Interviewer: The target is a bacterial EVE domain-containing protein: MPTTWLCKTEPDDYSYDDLARDGKTVWDGVNNPAANINIRAMKPGDHALIYHTGNEKRIAGLARVVSAPYEDPKHPGLNGKGEIARPVVDLEPVRPAKKDLTLADIKADPRFEIDGFELVRLARLSVMPVPPEAWKLIKAGAGL

The starting design is a 64-residue minibinder: MKRKMTRQELYDRLAELFKENGYYSVDEAEINESVDDYLEEDDTEEQVEEYLEALRKYLKYMQQ

Co-folded model of the target and the binder:
Amino acid sequence: MPTTWLCKTEPDDYSYDDLARDGKTVWDGVNNPAANINIRAMKPGDHALIYHTGNEKRIAGLARVVSAPYEDPKHPGLNGKGEIARPVVDLEPVRPAKKDLTLADIKADPRFEIDGFELVRLARLSVMPVPPEAWKLIKAGAGL
Amino acid sequence: MKRKMTRQELYDRLAELFKENGYYSVDEAEINESVDDYLEEDDTEEQVEEYLEALRKYLKYMQQ
């Protein structure tokens, strides 16, 4: 079963519409150790939910991971454990969200109180796993 | 009178947190980038403690 991830972006910098226009992008610029741990765990075929930060704070659409993690060309190298120090992956768009599912909606809905779903508690984590129960709720709530 | 965690204190807390959870290879630059993000947000010491606790719980969950 593919894993579902949530990837945050500032829509003024790079939006879901930009991804849809480009057809493919390298998901880079991640500078948080916990987020990098998550990127190293990605596999081709995984789902990637694109979340718009800033004033929108909503699920914007669905993408797919289409590469294994690889070294960011701007920051090549391995860490002391022999892992990619600054991992990136390629994403391709699948479909935009058809309904607004916002952070406020998620906070207000106790069904999202799911172990391992940290969107509410870890505001500074830009790449995170989405457990299957949360994925099911997001797919329905955002019209994916 | 709200106090802010110092840069060095925050660095030490993050570095120890990752080490406690088996992430000994997290490099100094990654931790410093996280510290810079926290300092830019102007969080109180209490807000930072809440985030560090949530992160600790998350990292522990990932070890399962």

How does it sit?

Designer: Its three helices find no reliable placement on the target. Every structure and binding effect here is computed, not measured.

Interviewer: Explain what Glu41Asp, in the binder's second helix, does to binding.

Designer: It leaves predicted binding about unchanged, and the placement uncertain. The start remains our reference, the design each mutant builds on until one beats it.

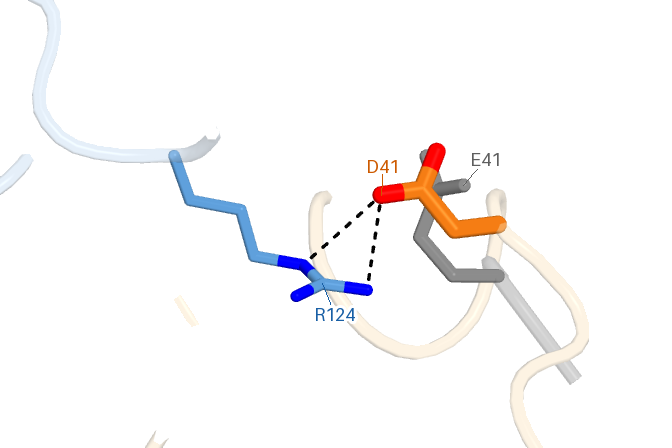
Glu41Asp with target Arg124, showing the old side chain in gray, the new in orange and the target in blue. These views use one predicted model apiece and draw its polar contacts as dashes; only those that persist from model to model count as bonds in the text.

Interviewer: Does binding get worse or better with Glu33Asp and Ser34Gln, on that helix?

Designer: Neither, the predictions suggest. Asp33 touches target Asn31, while Gln34 hydrogen-bonds to target Asn32 and meets Pro33, without evident benefit.

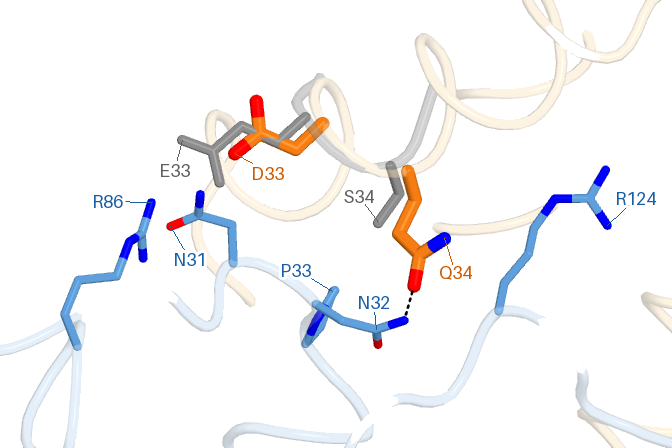
Ser34Gln and Glu33Asp with target Asn31, Asn32, Pro33 and Arg86.

Interviewer: Tell me whether Glu33Asp alone binds better or worse than the reference.

Designer: Modelled binding looks about equal, although Asp33 touches target Asn31 and forms a salt bridge with Arg86.

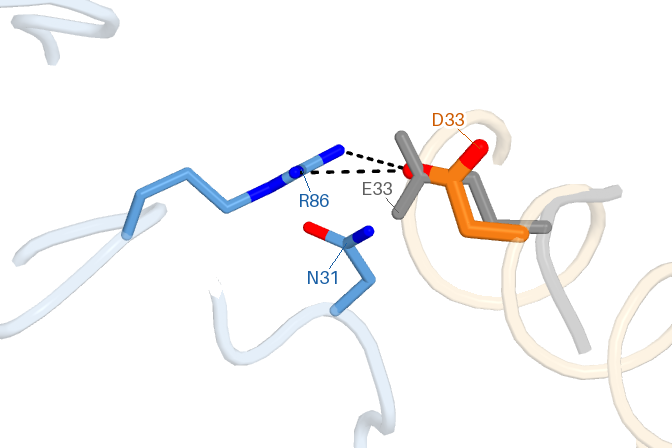
Glu33Asp with target Asn31 and Arg86.

Interviewer: What does Tyr38Pro do, also in helix two?

Designer: Predicted binding stays about the same. Proline usually disrupts helices, but a binder still lacking a settled position may have little to lose.

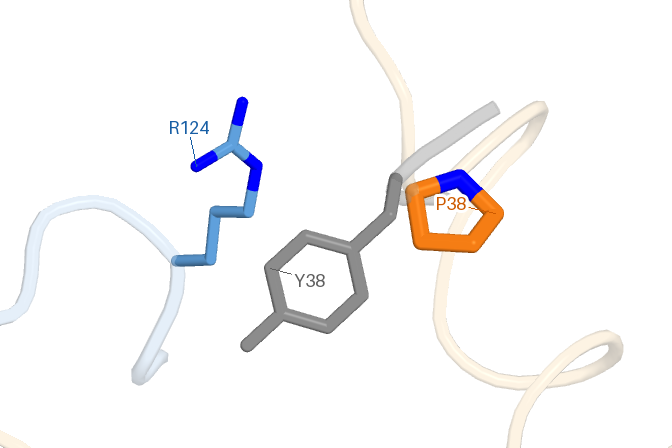
Tyr38Pro with target Arg124.

Interviewer: Is binding worse or better with Glu33Leu plus Leu55Ile, in helices two and three?

Designer: Worse, by prediction. Neither design docks convincingly, so contacts can't explain it.

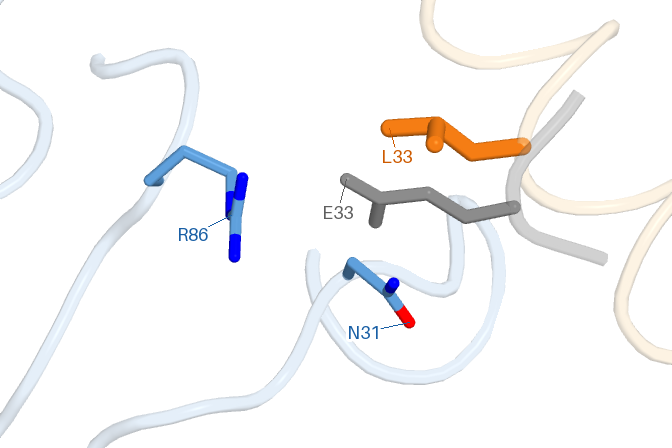
Glu33Leu with target Asn31 and Arg86.

Interviewer: How does Phe18Tyr, in helix one, with Ser34Glu compare against the reference?

Designer: Computed binding is better, making this the new reference. Tyr18 rests against target Pro33 and Ala34, and Glu34 against Pro33. Covering that helix may anchor the binder, though I can't credit either swap separately.

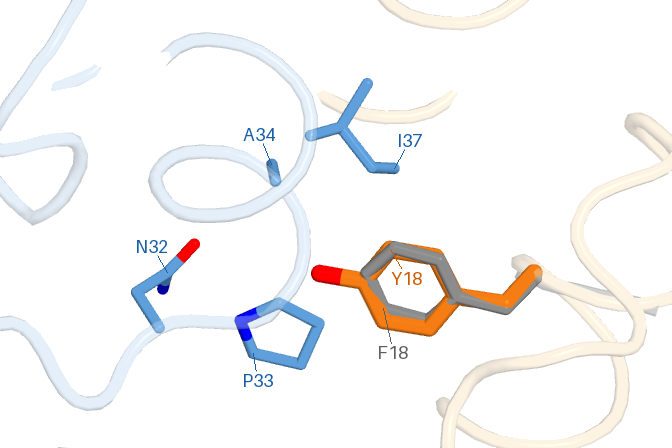
Phe18Tyr with target Asn32, Pro33, Ala34 and Ile37.

Interviewer: Explain what Tyr58His does in helix three.

Designer: Tyr58 hydrogen-bonds to target Asn38 and contacts Glu118, Leu122, Leu125 and Pro129. The swap impairs predicted binding. Histidine keeps all but Glu118. Despite some new contacts elsewhere, binder Tyr51 loses its hydrogen bond to target Arg124's backbone, and binder Leu55 leaves target Leu122. The smaller ring may shift the helix.

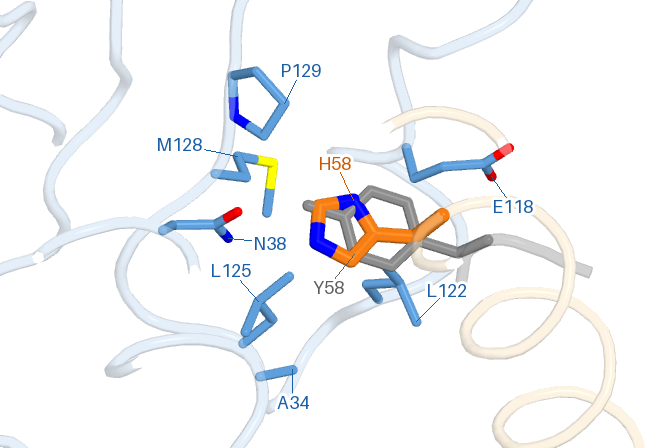
Tyr58His with target Asn38, Glu118, Leu122, Leu125 and Pro129.

Interviewer: Does binding get worse or better with Asp43Ser and Tyr51Glu?

Designer: Asp43, in a loop, forms a salt bridge with target Arg124. Tyr51, in helix three, lies against target Leu122 and Arg124 and hydrogen-bonds to the backbone of Arg124 and Leu125. The prediction is worse, with no dependable placement. Serine lacks the charge and glutamate the ring; either loss could matter.

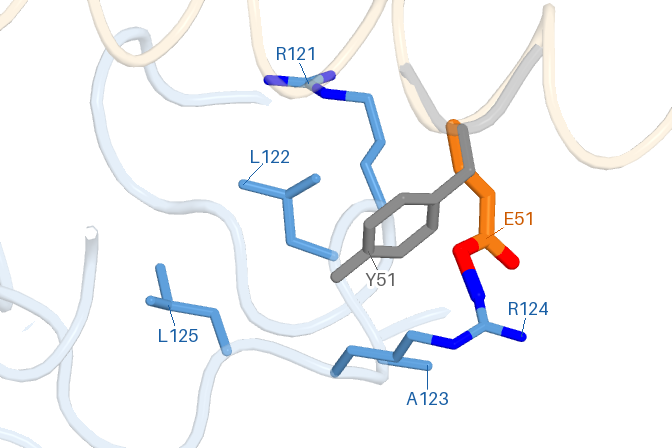
Tyr51Glu with target Leu122, Arg124 and Leu125.

Interviewer: Tell me how Tyr38Asp with Tyr51Val compares against the reference.

Designer: Both tyrosines lean on target Arg124. Predicted binding is far worse, and the docking becomes uncertain. Small side chains probably can't cradle that arginine, and valine has no hydroxyl for the backbone hydrogen bonds.

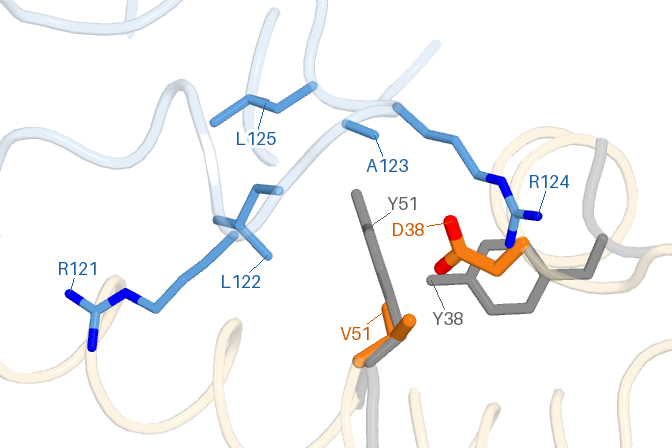
Tyr51Val and Tyr38Asp with target Leu122, Arg124 and Leu125.

Interviewer: What does Glu41Asp do on the current reference?

Designer: Glu41 only grazes target Arg124. The swap enhances predicted binding and is carried forward. Asp41 makes a salt bridge with that arginine, so the shorter side chain seems to place its charge better. It may have been neutral earlier because the binder wasn't yet seated.

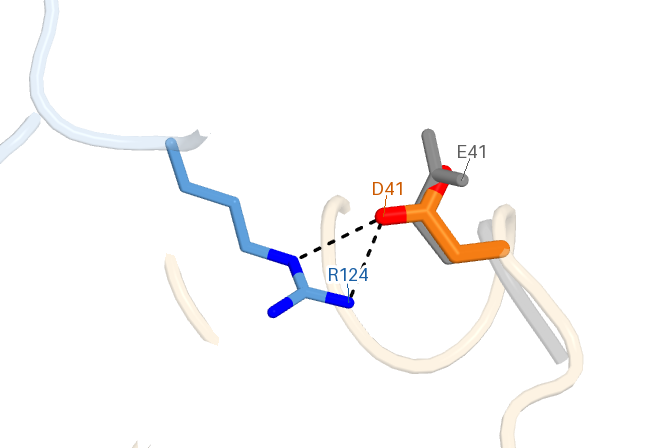
Glu41Asp with target Arg124.

Interviewer: Is binding worse or better with Ser25Arg, Glu30Asp and Leu59Arg?

Designer: Loop residue Ser25 hydrogen-bonds to target Asn79 and touches Lys81. Glu30, in helix two, meets target Pro33 and hydrogen-bonds to Asn36. Leu59, in helix three, brushes target Ala34. Modelled binding is far worse, without a clear placement. Arginine might repel target Lys81, or aspartate fall short of Asn36, but the causes are entangled.

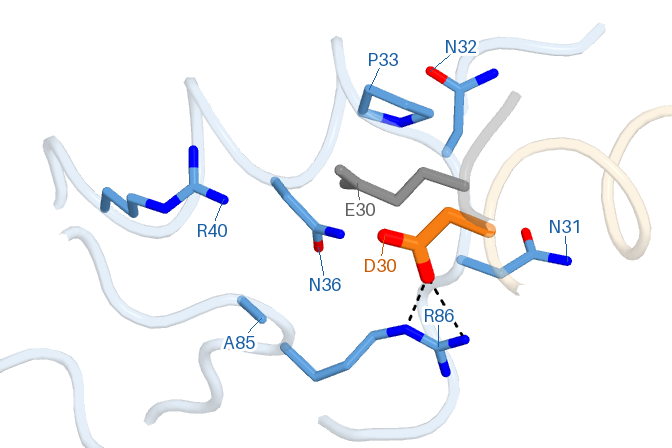
Glu30Asp with target Pro33, Asn36 and Arg86.

Interviewer: Tell me whether Tyr23Gln with Tyr61Phe binds better or worse than the reference.

Designer: Loop residue Tyr23 touches target Ile37, and Tyr61, in helix three, touches target Asp115 and Gly116. Predicted binding is about equal, so the reference stays. Both replacements keep those contacts, suggesting neither hydroxyl is essential, though binder Tyr18 loses target Ala34.

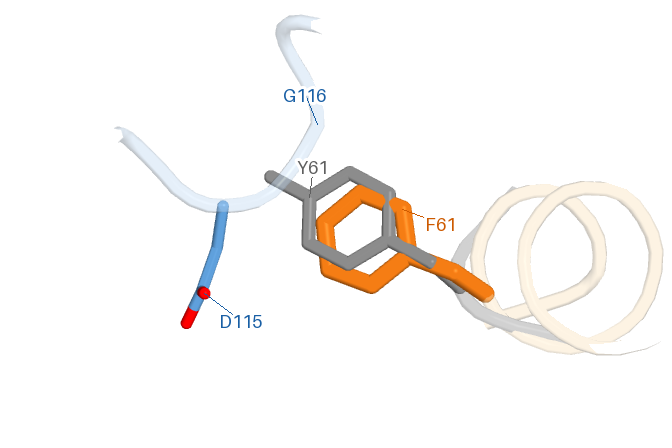
Tyr61Phe with target Asp115 and Gly116.

Interviewer: Explain what Tyr38Ile does.

Designer: Tyr38 lies against target Arg124. The swap greatly impairs predicted binding. Isoleucine still touches the arginine, but binder Tyr51 loses its bond to that residue's backbone, and binder Tyr18 and Leu55 lose target Ala34 and Leu122, respectively. A flat ring may seat the whole interface as a branched side chain cannot.

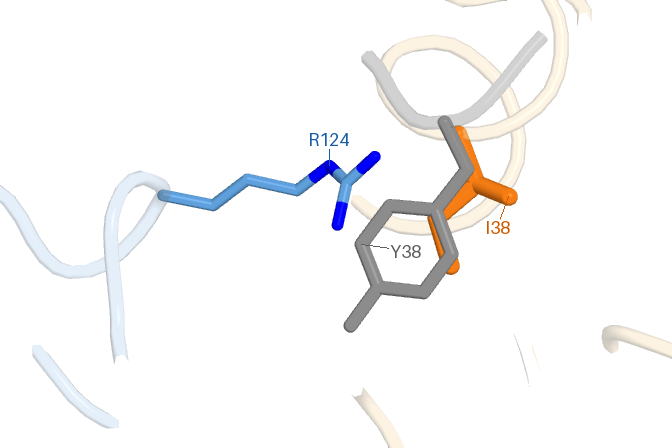
Tyr38Ile with target Arg124.

Interviewer: Does binding get worse or better with Tyr58His plus Met62Ile?

Designer: Tyr58 has the contacts I described, and Met62, a turn further along, touches target Pro129. Predicted binding is better, and both swaps enter the reference. His58 again keeps all but target Glu118, and Ile62 keeps Pro129. Binder Tyr18 gains a hydrogen bond to target Ala34's backbone, and binder Ala54 replaces Leu55 against target Leu122, although binder Lys57 nears the similarly charged target Arg121. Since histidine alone hurt earlier, it may depend on Ile62 or Asp41, or Ile62 may supply the gain itself.

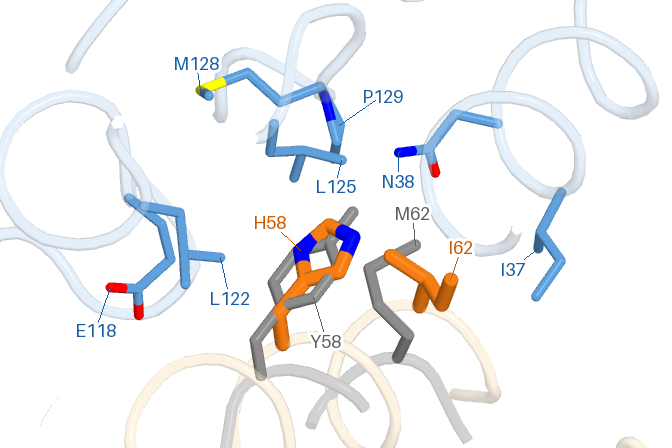
Tyr58His and Met62Ile with target Asn38, Leu122, Leu125 and Pro129.

Interviewer: How does Tyr18Phe with Glu34Phe compare against the reference?

Designer: Both old residues touch target Pro33. Tyr18 has that backbone hydrogen bond, and Glu34 has one to target Asn32. Computed binding is far worse, and the placement unreliable. Phenylalanine can make neither bond, which suggests polar groups matter at one or both positions.

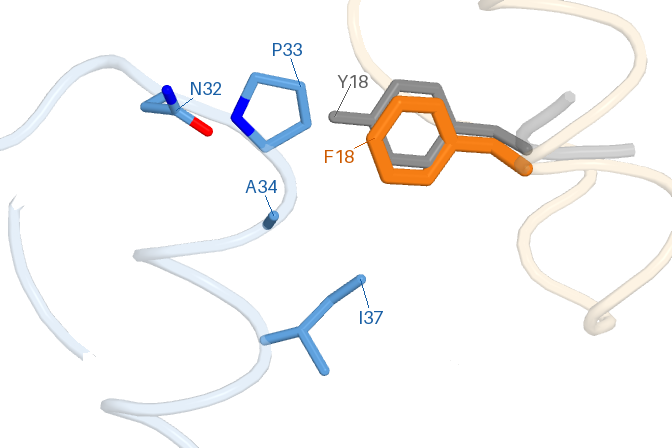
Tyr18Phe with target Asn32, Pro33, Ala34 and Ile37.

Interviewer: Explain what Lys2Glu, Asn21Gln and Val48Thr do together.

Designer: They sit in the opening loop, helix one and helix three, none in lasting contact with the target. They enhance predicted binding and are kept. The new residues make no steady contact either, and binder Tyr18 loses its backbone hydrogen bond, so contacts don't explain the gain.

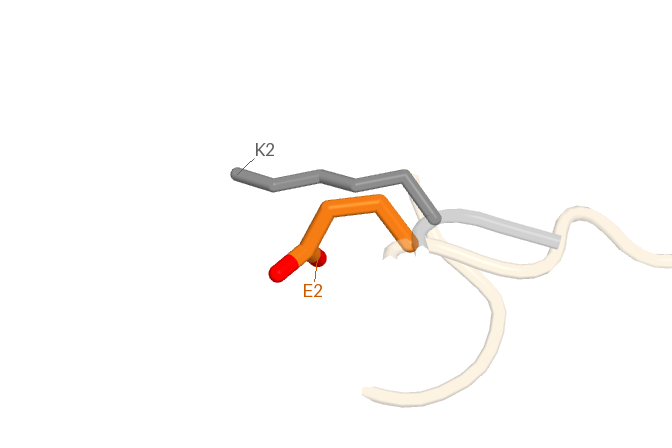
Lys2Glu, with no target residue close enough to draw.

Interviewer: Which design is best overall?

Designer: That last mutant, confidently placed and predicted to bind far better than the start: MERKMTRQELYDRLAELYKEQGYYSVDEAEINEEVDDYLEDDDTEEQTEEYLEALRKHLKYIQQ

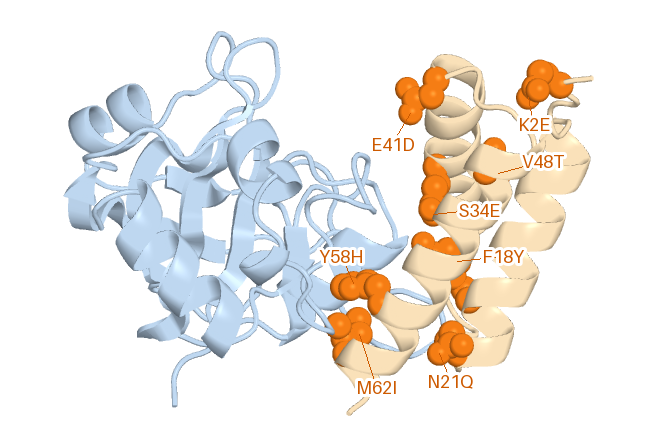
The final complex, with the target pale blue, the binder pale orange and side chains changed from the start as orange spheres.

Interviewer: What does this target want from a binder?

Designer: The predictions favor surrounding target Arg124 with rings and negative charge: binder Tyr38 and Tyr51 for packing, Asp41 and Asp43 for salt bridges. Around target Pro33, they favor side chains that pack but have polar tips, as binder Tyr18, Glu30 and Glu34 do. Nearby, binder Asp27 and Glu30 pair with target Arg86, and the binder's small Ser25 hydrogen-bonds to target Asn79. Binder His58 and Ile62 together suit the target's hydrophobic Leu122, Leu125 and Pro129, keeping the hydrogen bond to Asn38.

Once the binder is seated, the predictions argue most directly against losing its ring at 38. Combined swaps also caution against replacing Tyr51, removing the polar groups at 18 and 34, or adding arginines at 25 and 59 while shortening Glu30.